A nanobody against a helical face of a DUF6455 protein

A phenylalanine stands out from one helix of the target, a DUF6455 domain-containing protein from Marinobacterium, within a largely helical site where hydrophobic side chains mix with acidic ones. The binder is a nanobody, numbered sequentially rather than by an antibody convention. Every structure and every effect on binding described here comes from computation, not measurement.

Target: MGIIRHIDDRLELMGLMLEATGADLARLSGQTLETEFRSAAYRCLGCRREAECERWLSQEHHEDPAPDFCPNSELMNRTRMT

Starting nanobody: QVQLVESGGGLVQAGDSLRLSCAASGLTVSHYLMGWFRQAPGREREFVASIFGRGHIDYGTDSVKGRFAISRDNAKNTMYLQMNSLKPEDTAVYYCAALGIPPNGEWASYWGQGTQVTVSS

Predicted structure:
């Protein structure tokens, strides 16, 4: 139960971050979503900043830049729809 | 034991609509990035749409946005692709995919066998 819940919780946070920042992972690879999502998922699964992530997400965001603490911030900021 | 089974493809005329279904077994669709990809003869496989998490949706190309709509029914463990205003360039084999990290912690990519969509002018 713990490891399954951990994986689910982390991937949910990643999805919320993608929505909050307006990131579109398909934009950089052209058409190869699998490669981009795989890398992002592993970064998020190993992240030790989940409390900061939850705090940031509890605030209102309308496609704001990804915060520096996020291991996927560079990816998200490169793929935002400005 | 994971199976993804596409259905709903067929031969249609330009301007028609089709709804593709992807029924999943051996995984829970809400725990994966569920996506549609397509491949026309002689071309590389192309990302069409995905749904992830609590409903975050991405679309591949501008020509798909506004015409196609991805959705997910968690109770039926099924993903859908509503395709409207179909054009001949939409002709392809459409594949559903489930991408993610199952409970064993190792990346997994699951693919269906594909369903043919043919749009005649």
């Amino acid at each position: 139960m713990g490891i399954i819940r951990h994986i689910d919780d982390r991937l949910e946070l990643m999805g919320l971050m993608l929505e909050a920042t307006g990131a579109d992972l398909a934009r950089l690879s052209g058409q190869t979503l699998e490669t981009e999502f795989r890398s992002a998922a592993y970064r998020c699964l190993g992240c030790r900043r989940e409390a900061e992530c939850e705090r940031w997400l509890s605030q209102e965001h309308h496609e704001d830049p990804a915060p520096d603490f996020c291991p996927n911030s560079e990816l998200m900021n490169r793929t935002r729809m400005t | 034991q994971v199976q993804l089974v596409e259905s709903g493809g067929g031969l249609v005329q330009a301007g028609d609509s089709l709804r593709l279904s992807c029924a999943a077994s051996g995984l829970t669709v809400s725990h994966y990035l569920m996506g549609w990809f397509r491949q026309a003869p002689g071309r590389e496989r192309e990302f069409v749409a995905s749904i992830f998490g609590r409903g975050h949706i991405d679309y591949g190309t501008d020509s798909v946005k506004g015409r196609f709509a991805i959705s997910r029914d968690n109770a039926k463990n099924t993903m859908y692709l509503q395709m409207n205003s179909l054009k001949p360039e939409d002709t392809a084999v459409y594949y559903c995919a489930a991408l993610g990290i199952p409970p064993n912690g190792e990346w997994a990519s699951y693919w269906g066998q594909g369903t043919q969509v043919t749009v005649s002018s």

That phenylalanine is F37. Each mutant is made from the baseline, meaning the best design so far, and compared with it.

We begin with L99→V in the binder's CDR3, where leucine rests against target E34. In this model, the replacement appears to leave the binder far worse at binding. No reliable pose emerges, so we can only guess that the shorter, β-branched valine fills the space poorly or disturbs the loop. Leucine stays.

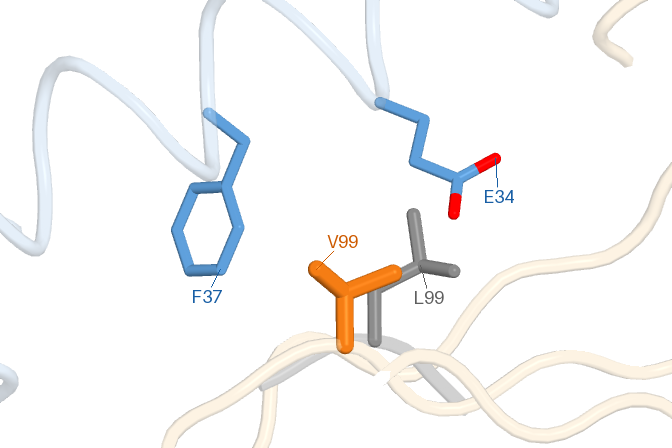
L99→V near target E34 and F37, with the old side chain gray, the new one orange and target residues blue. Throughout, dashed lines are the polar contacts of just the one model drawn; some don't hold up in repeat predictions, and the text doesn't count them.

Next is D58→S in CDR2. The aspartate lies against target D24, acid beside acid. For this mutant, the interface is predicted to bind better. Serine hydrogen-bonds to D24, although binder I101 loses touch with target L45. Trading repulsion for a hydrogen bond probably explains the gain, and S58 enters the baseline.

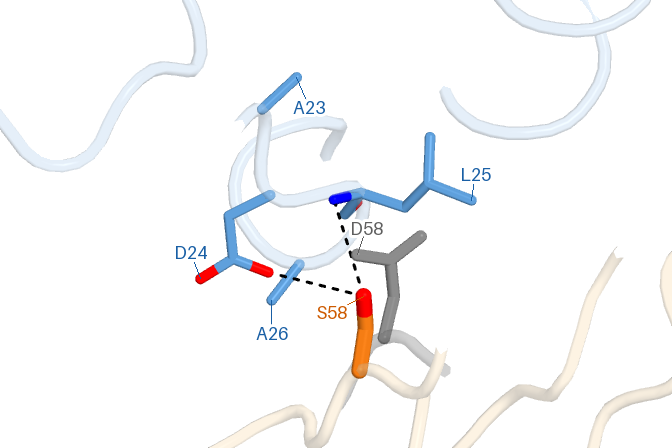
D58→S beside target residues A23 to A26.

H56→F replaces a CDR2 histidine that touches target L18 and hydrogen-bonds to E19 and the backbone of A23. Against the baseline, the computed binding comes out better. Phenylalanine gives up both bonds but packs against L18, E19, A23 and L25. This mostly nonpolar patch seems to value a hydrophobic ring above polar contacts. F56 is carried forward.

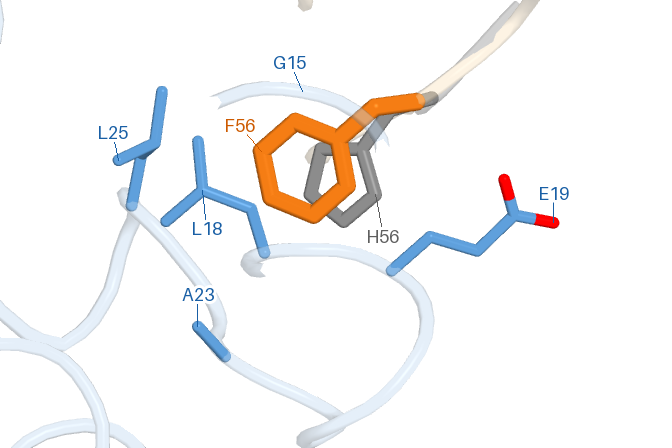
H56→F among target L18, E19, A23 and L25.

In S58→R, the serine being replaced now sits against target L25 and hydrogen-bonds to its backbone. Modeling suggests that the binder loses a great deal of affinity. Arginine lies along target A26 and L33, forming no salt bridge with D24, while binder I101 picks up target A41. The long side chain apparently cannot reproduce serine's close fit, so serine remains.

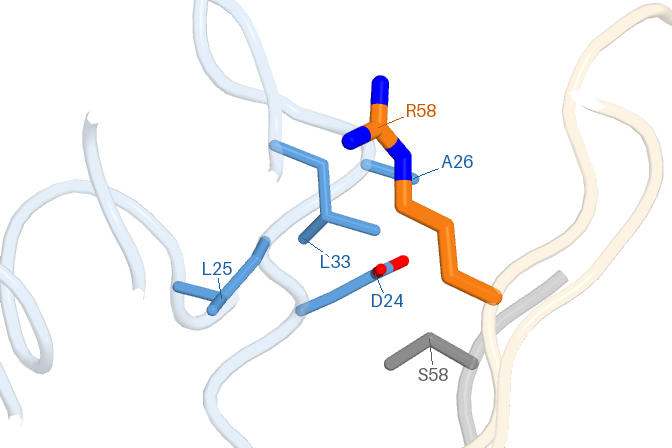
S58→R with target D24, L25, A26 and L33.

F52→Y adds a hydroxyl to a CDR2 ring surrounded by target L11, M14, G15, L18 and F37. With this replacement, affinity will probably decrease. Tyrosine keeps all those neighbors and adds a hydrogen bond to the L11 backbone. Presumably that bond does not repay the cost of putting a polar group in such a greasy pocket. We keep phenylalanine.

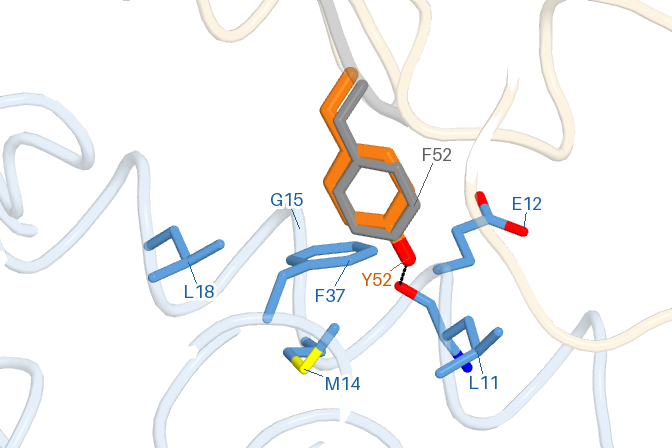
F52→Y amid target L11, M14, G15, L18 and F37.

The next mutant pairs T28→P with H31→K in CDR1. The threonine has no lasting contact with the target, and the histidine leans on target D8. The sequence containing both is predicted to bind more tightly. Lysine keeps the D8 contact and adds a salt bridge, while proline stays clear of the target. The charge pair is a plausible cause, but proline could also stiffen the loop, and neither is tested alone. Both join the baseline.

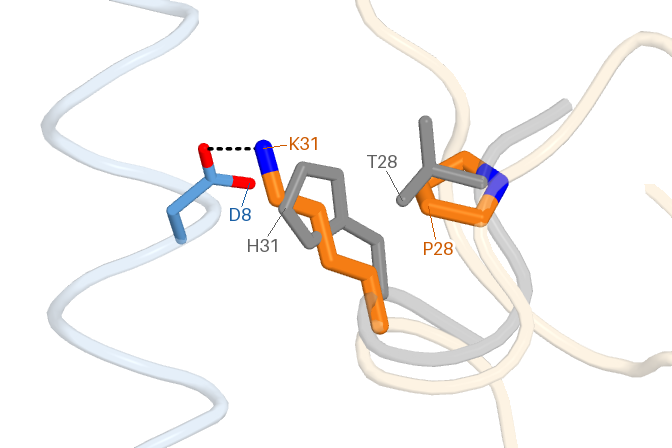
H31→K and T28→P, with target D8.

S50→M lengthens a binder side chain that only grazes target L25. The model has this mutant binding far worse. Methionine reaches target L25 and L33, but its neighbors rearrange. Binder L33 loses target L25, F56 loses E19, and S58 swaps its bond to the L25 backbone for bonds to D24 and the A26 backbone. The added bulk seems to disrupt an existing fit, and S50 is retained.

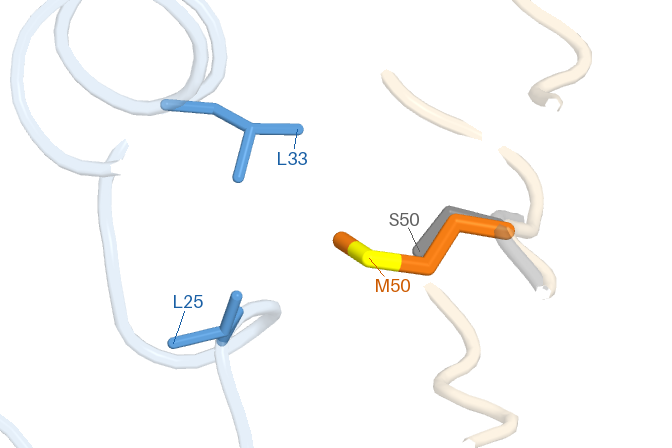
S50→M facing target L25 and L33.

W107→E replaces a CDR3 tryptophan that spreads over target E34, F37, R38 and Y42, hydrogen-bonding to E34 through its side chain and to Y42 through its backbone. For this mutant, the modeled interface binds much more poorly, and no dependable pose is found. Removing a broad ring and putting negative charge near E34 could both contribute. Tryptophan stays.

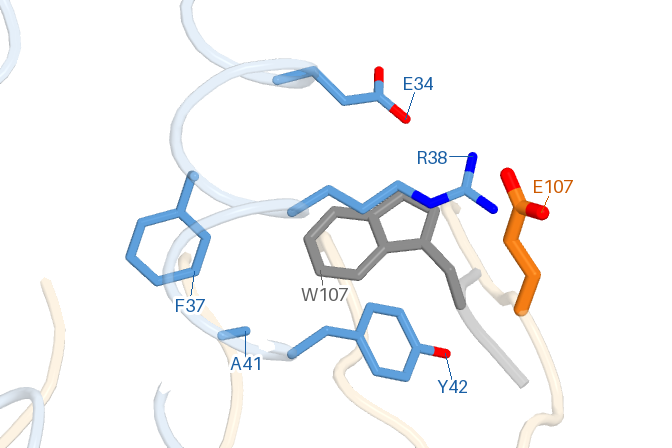
W107→E laid onto the earlier design's pose, with target E34, F37, R38, A41 and Y42.

G55→Y puts a ring on a CDR2 glycine that has no consistent target contact. Relative to the baseline, predicted binding is worse. Tyrosine does reach target E19, so the contacts do not explain the loss. Perhaps the turn needs glycine's backbone freedom. G55 is kept.

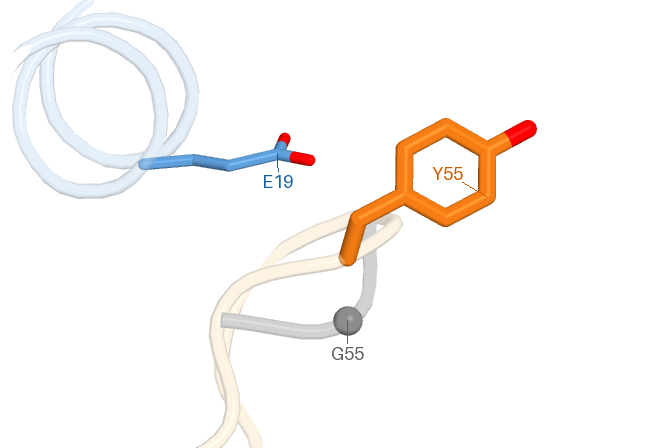
G55→Y next to target E19.

S58→R is now tried with P28 and K31 present, the serine still touching target L25 and bonded to its backbone. Modeling indicates a large loss of affinity. This time arginine hydrogen-bonds to the backbone of target A23, and binder L33 loses target L25. Two different placements with the same result suggest that arginine is too large here. The baseline stands.

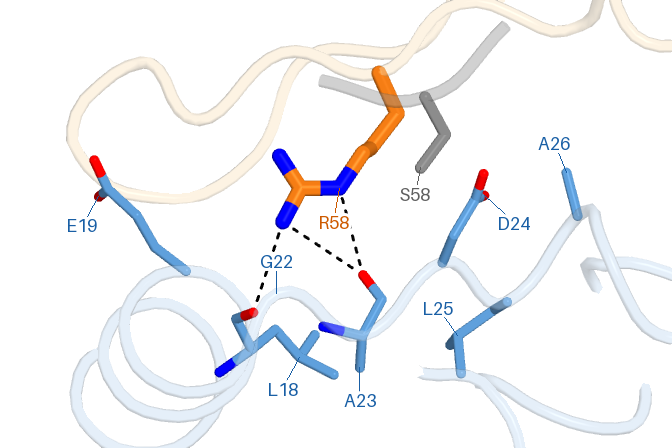
S58→R with target L18, E19 and G22 to A26.

S109→A removes a CDR3 hydroxyl that hydrogen-bonds to target E34. Affinity is expected to stay about where it is. Alanine only brushes E34, so the bond seems to contribute little, perhaps because water can serve as well. With nothing gained, serine remains.

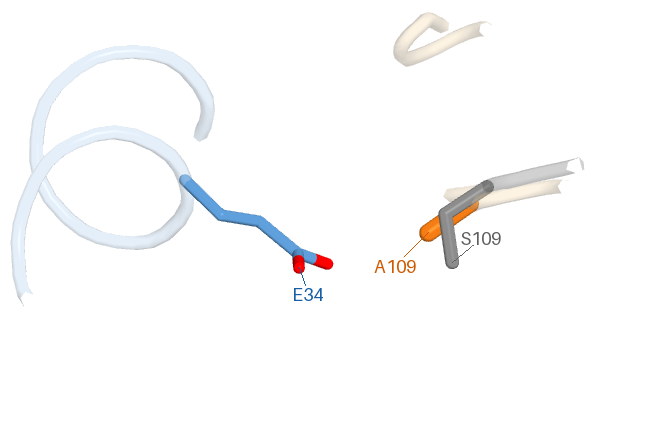
S109→A beside target E34.

L33→Q and F56→I come together. The binder's leucine contacts target L25 and F37, and its phenylalanine covers L18, E19, A23 and L25. This sequence is predicted to bind far more loosely, and the model cannot settle on a pose. One replacement makes a hydrophobic contact polar and the other removes a ring, so either or both could be responsible. Neither is kept.

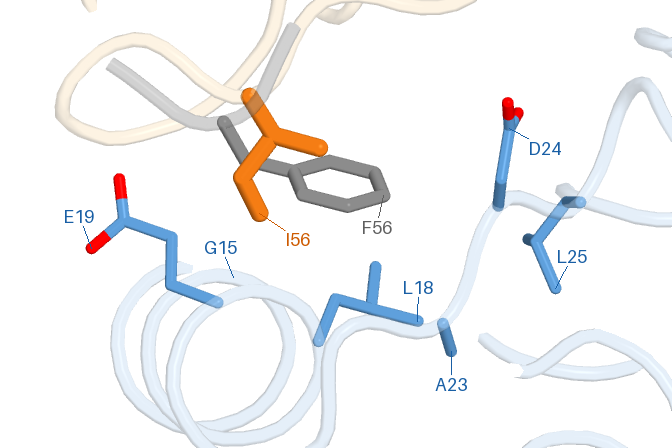
F56→I among target L18, E19, A23 and L25.

E106→G strips the side chain from a CDR3 glutamate that makes only glancing contact with target Y42. In the model, this leaves the binder much worse at binding. Glycine grazes Y42 too, and binder L33 loses target L25, which hardly accounts for so large a drop. Glycine may loosen the loop that presents W107. E106 stays.

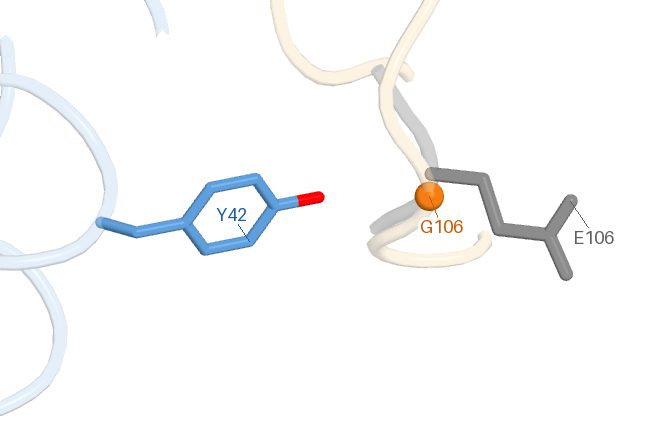
E106→G near target Y42.

W107→Y substitutes a smaller aromatic for the tryptophan that covers target E34, F37, R38 and Y42. The resulting interface is computed to bind worse. Tyrosine keeps F37, R38 and Y42, including the backbone bond, but neither touches nor bonds to E34. Binder L99 gains target F37 and I101 gains A41, while binder L33 loses L25 and G105 loses its backbone bond to Y42. Since glutamate fares worse still, a ring seems to matter, with the larger indole fitting best. We retain it.

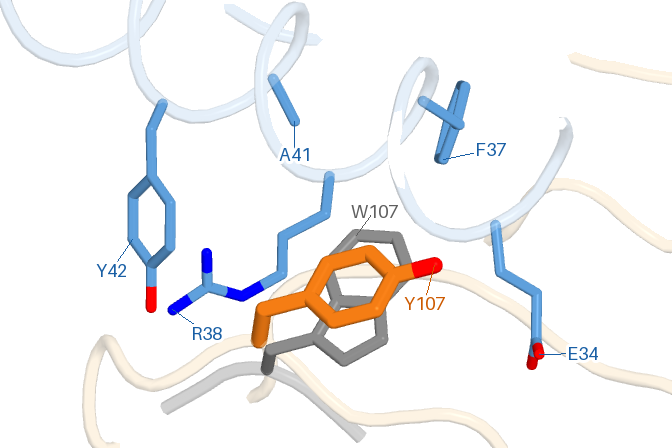
W107→Y with target E34, F37, R38, A41 and Y42.

Y59→W enlarges a CDR2 residue that only skims target D24 and A26. Compared with the baseline, predicted binding is far worse. Tryptophan is just as peripheral, but binder R54 switches its salt bridge from target E12 to E19, F56 loses A23, and binder L33 loses L25. The effect looks indirect, possibly a shift of CDR2. Tyrosine is kept.

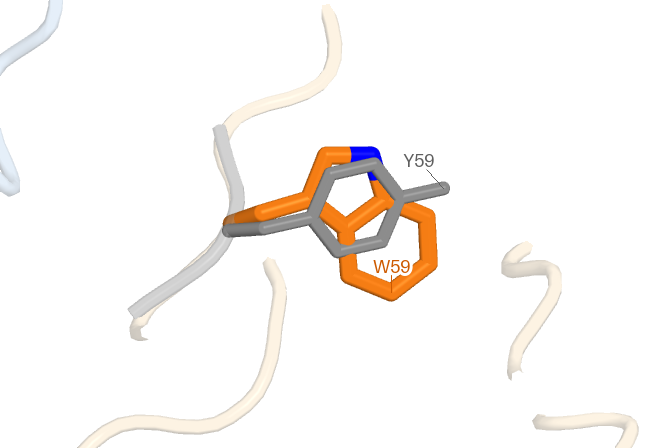
Y59→W, with no target residue close enough to be drawn.

S58→P replaces the serine that nestles against target L25 and bonds to its backbone. Modeling suggests that the binder loses affinity. Proline makes only faint contact with target D24 and A26, while binder L33 loses L25 and F56 loses E19 and A23. Proline cannot donate a hydrogen bond, and its rigid ring may displace its neighbors. Serine stays.

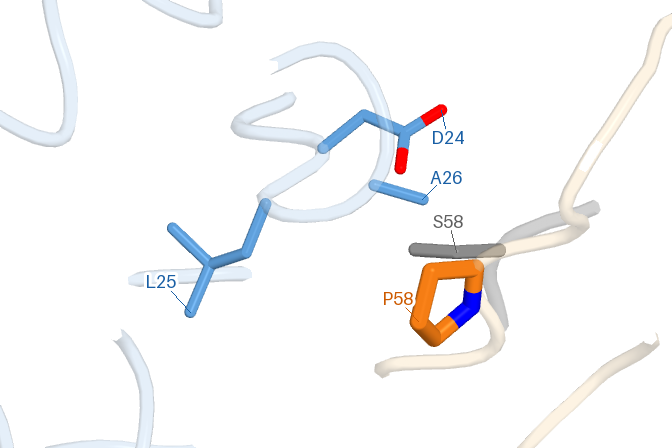
S58→P beside target D24, L25 and A26.

The best design overall carries T28→P, H31→K, H56→F and D58→S. It is predicted to bind far better than the starting nanobody, with a confidently modeled interface.

Final nanobody: QVQLVESGGGLVQAGDSLRLSCAASGLPVSKYLMGWFRQAPGREREFVASIFGRGFISYGTDSVKGRFAISRDNAKNTMYLQMNSLKPEDTAVYYCAALGIPPNGEWASYWGQGTQVTVSS

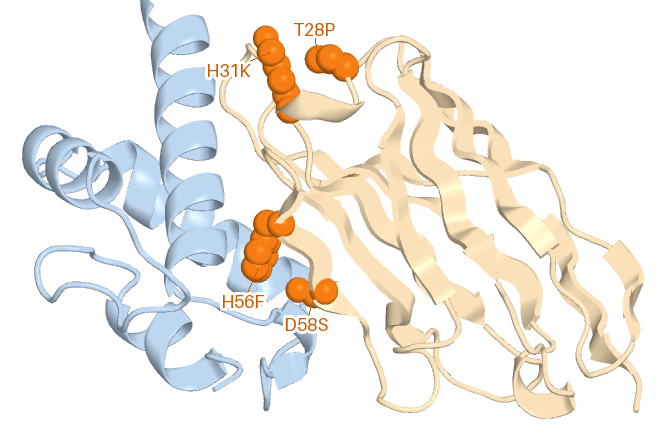
The final complex, with the target pale blue, the binder pale orange and side chains that differ from the start as orange spheres.

For this target, the predictions favor an aromatic, largely hydrophobic interface. Binder W107 spans target E34 to Y42, F52 fills the pocket between L11 and F37, and F56 covers L18 to L25. Leucine is preferred to valine at binder position 99. Binder L33, F47, I101 and P103 add packing, though none is tested alone. Position 58 favors a small, neutral hydrogen-bond donor over aspartate, arginine or proline. Binder K31 and R54 pair with target D8 and E12, though their individual worth is unresolved, whereas the hydroxyl of S109 appears dispensable.

The predictions discourage a hydroxyl on the binder's ring at 52, extra bulk at 50, 55 or 59, and glycine at 106. Here a new contact is no guarantee of improvement, and residues that scarcely meet the target may still hold the binding loops in place.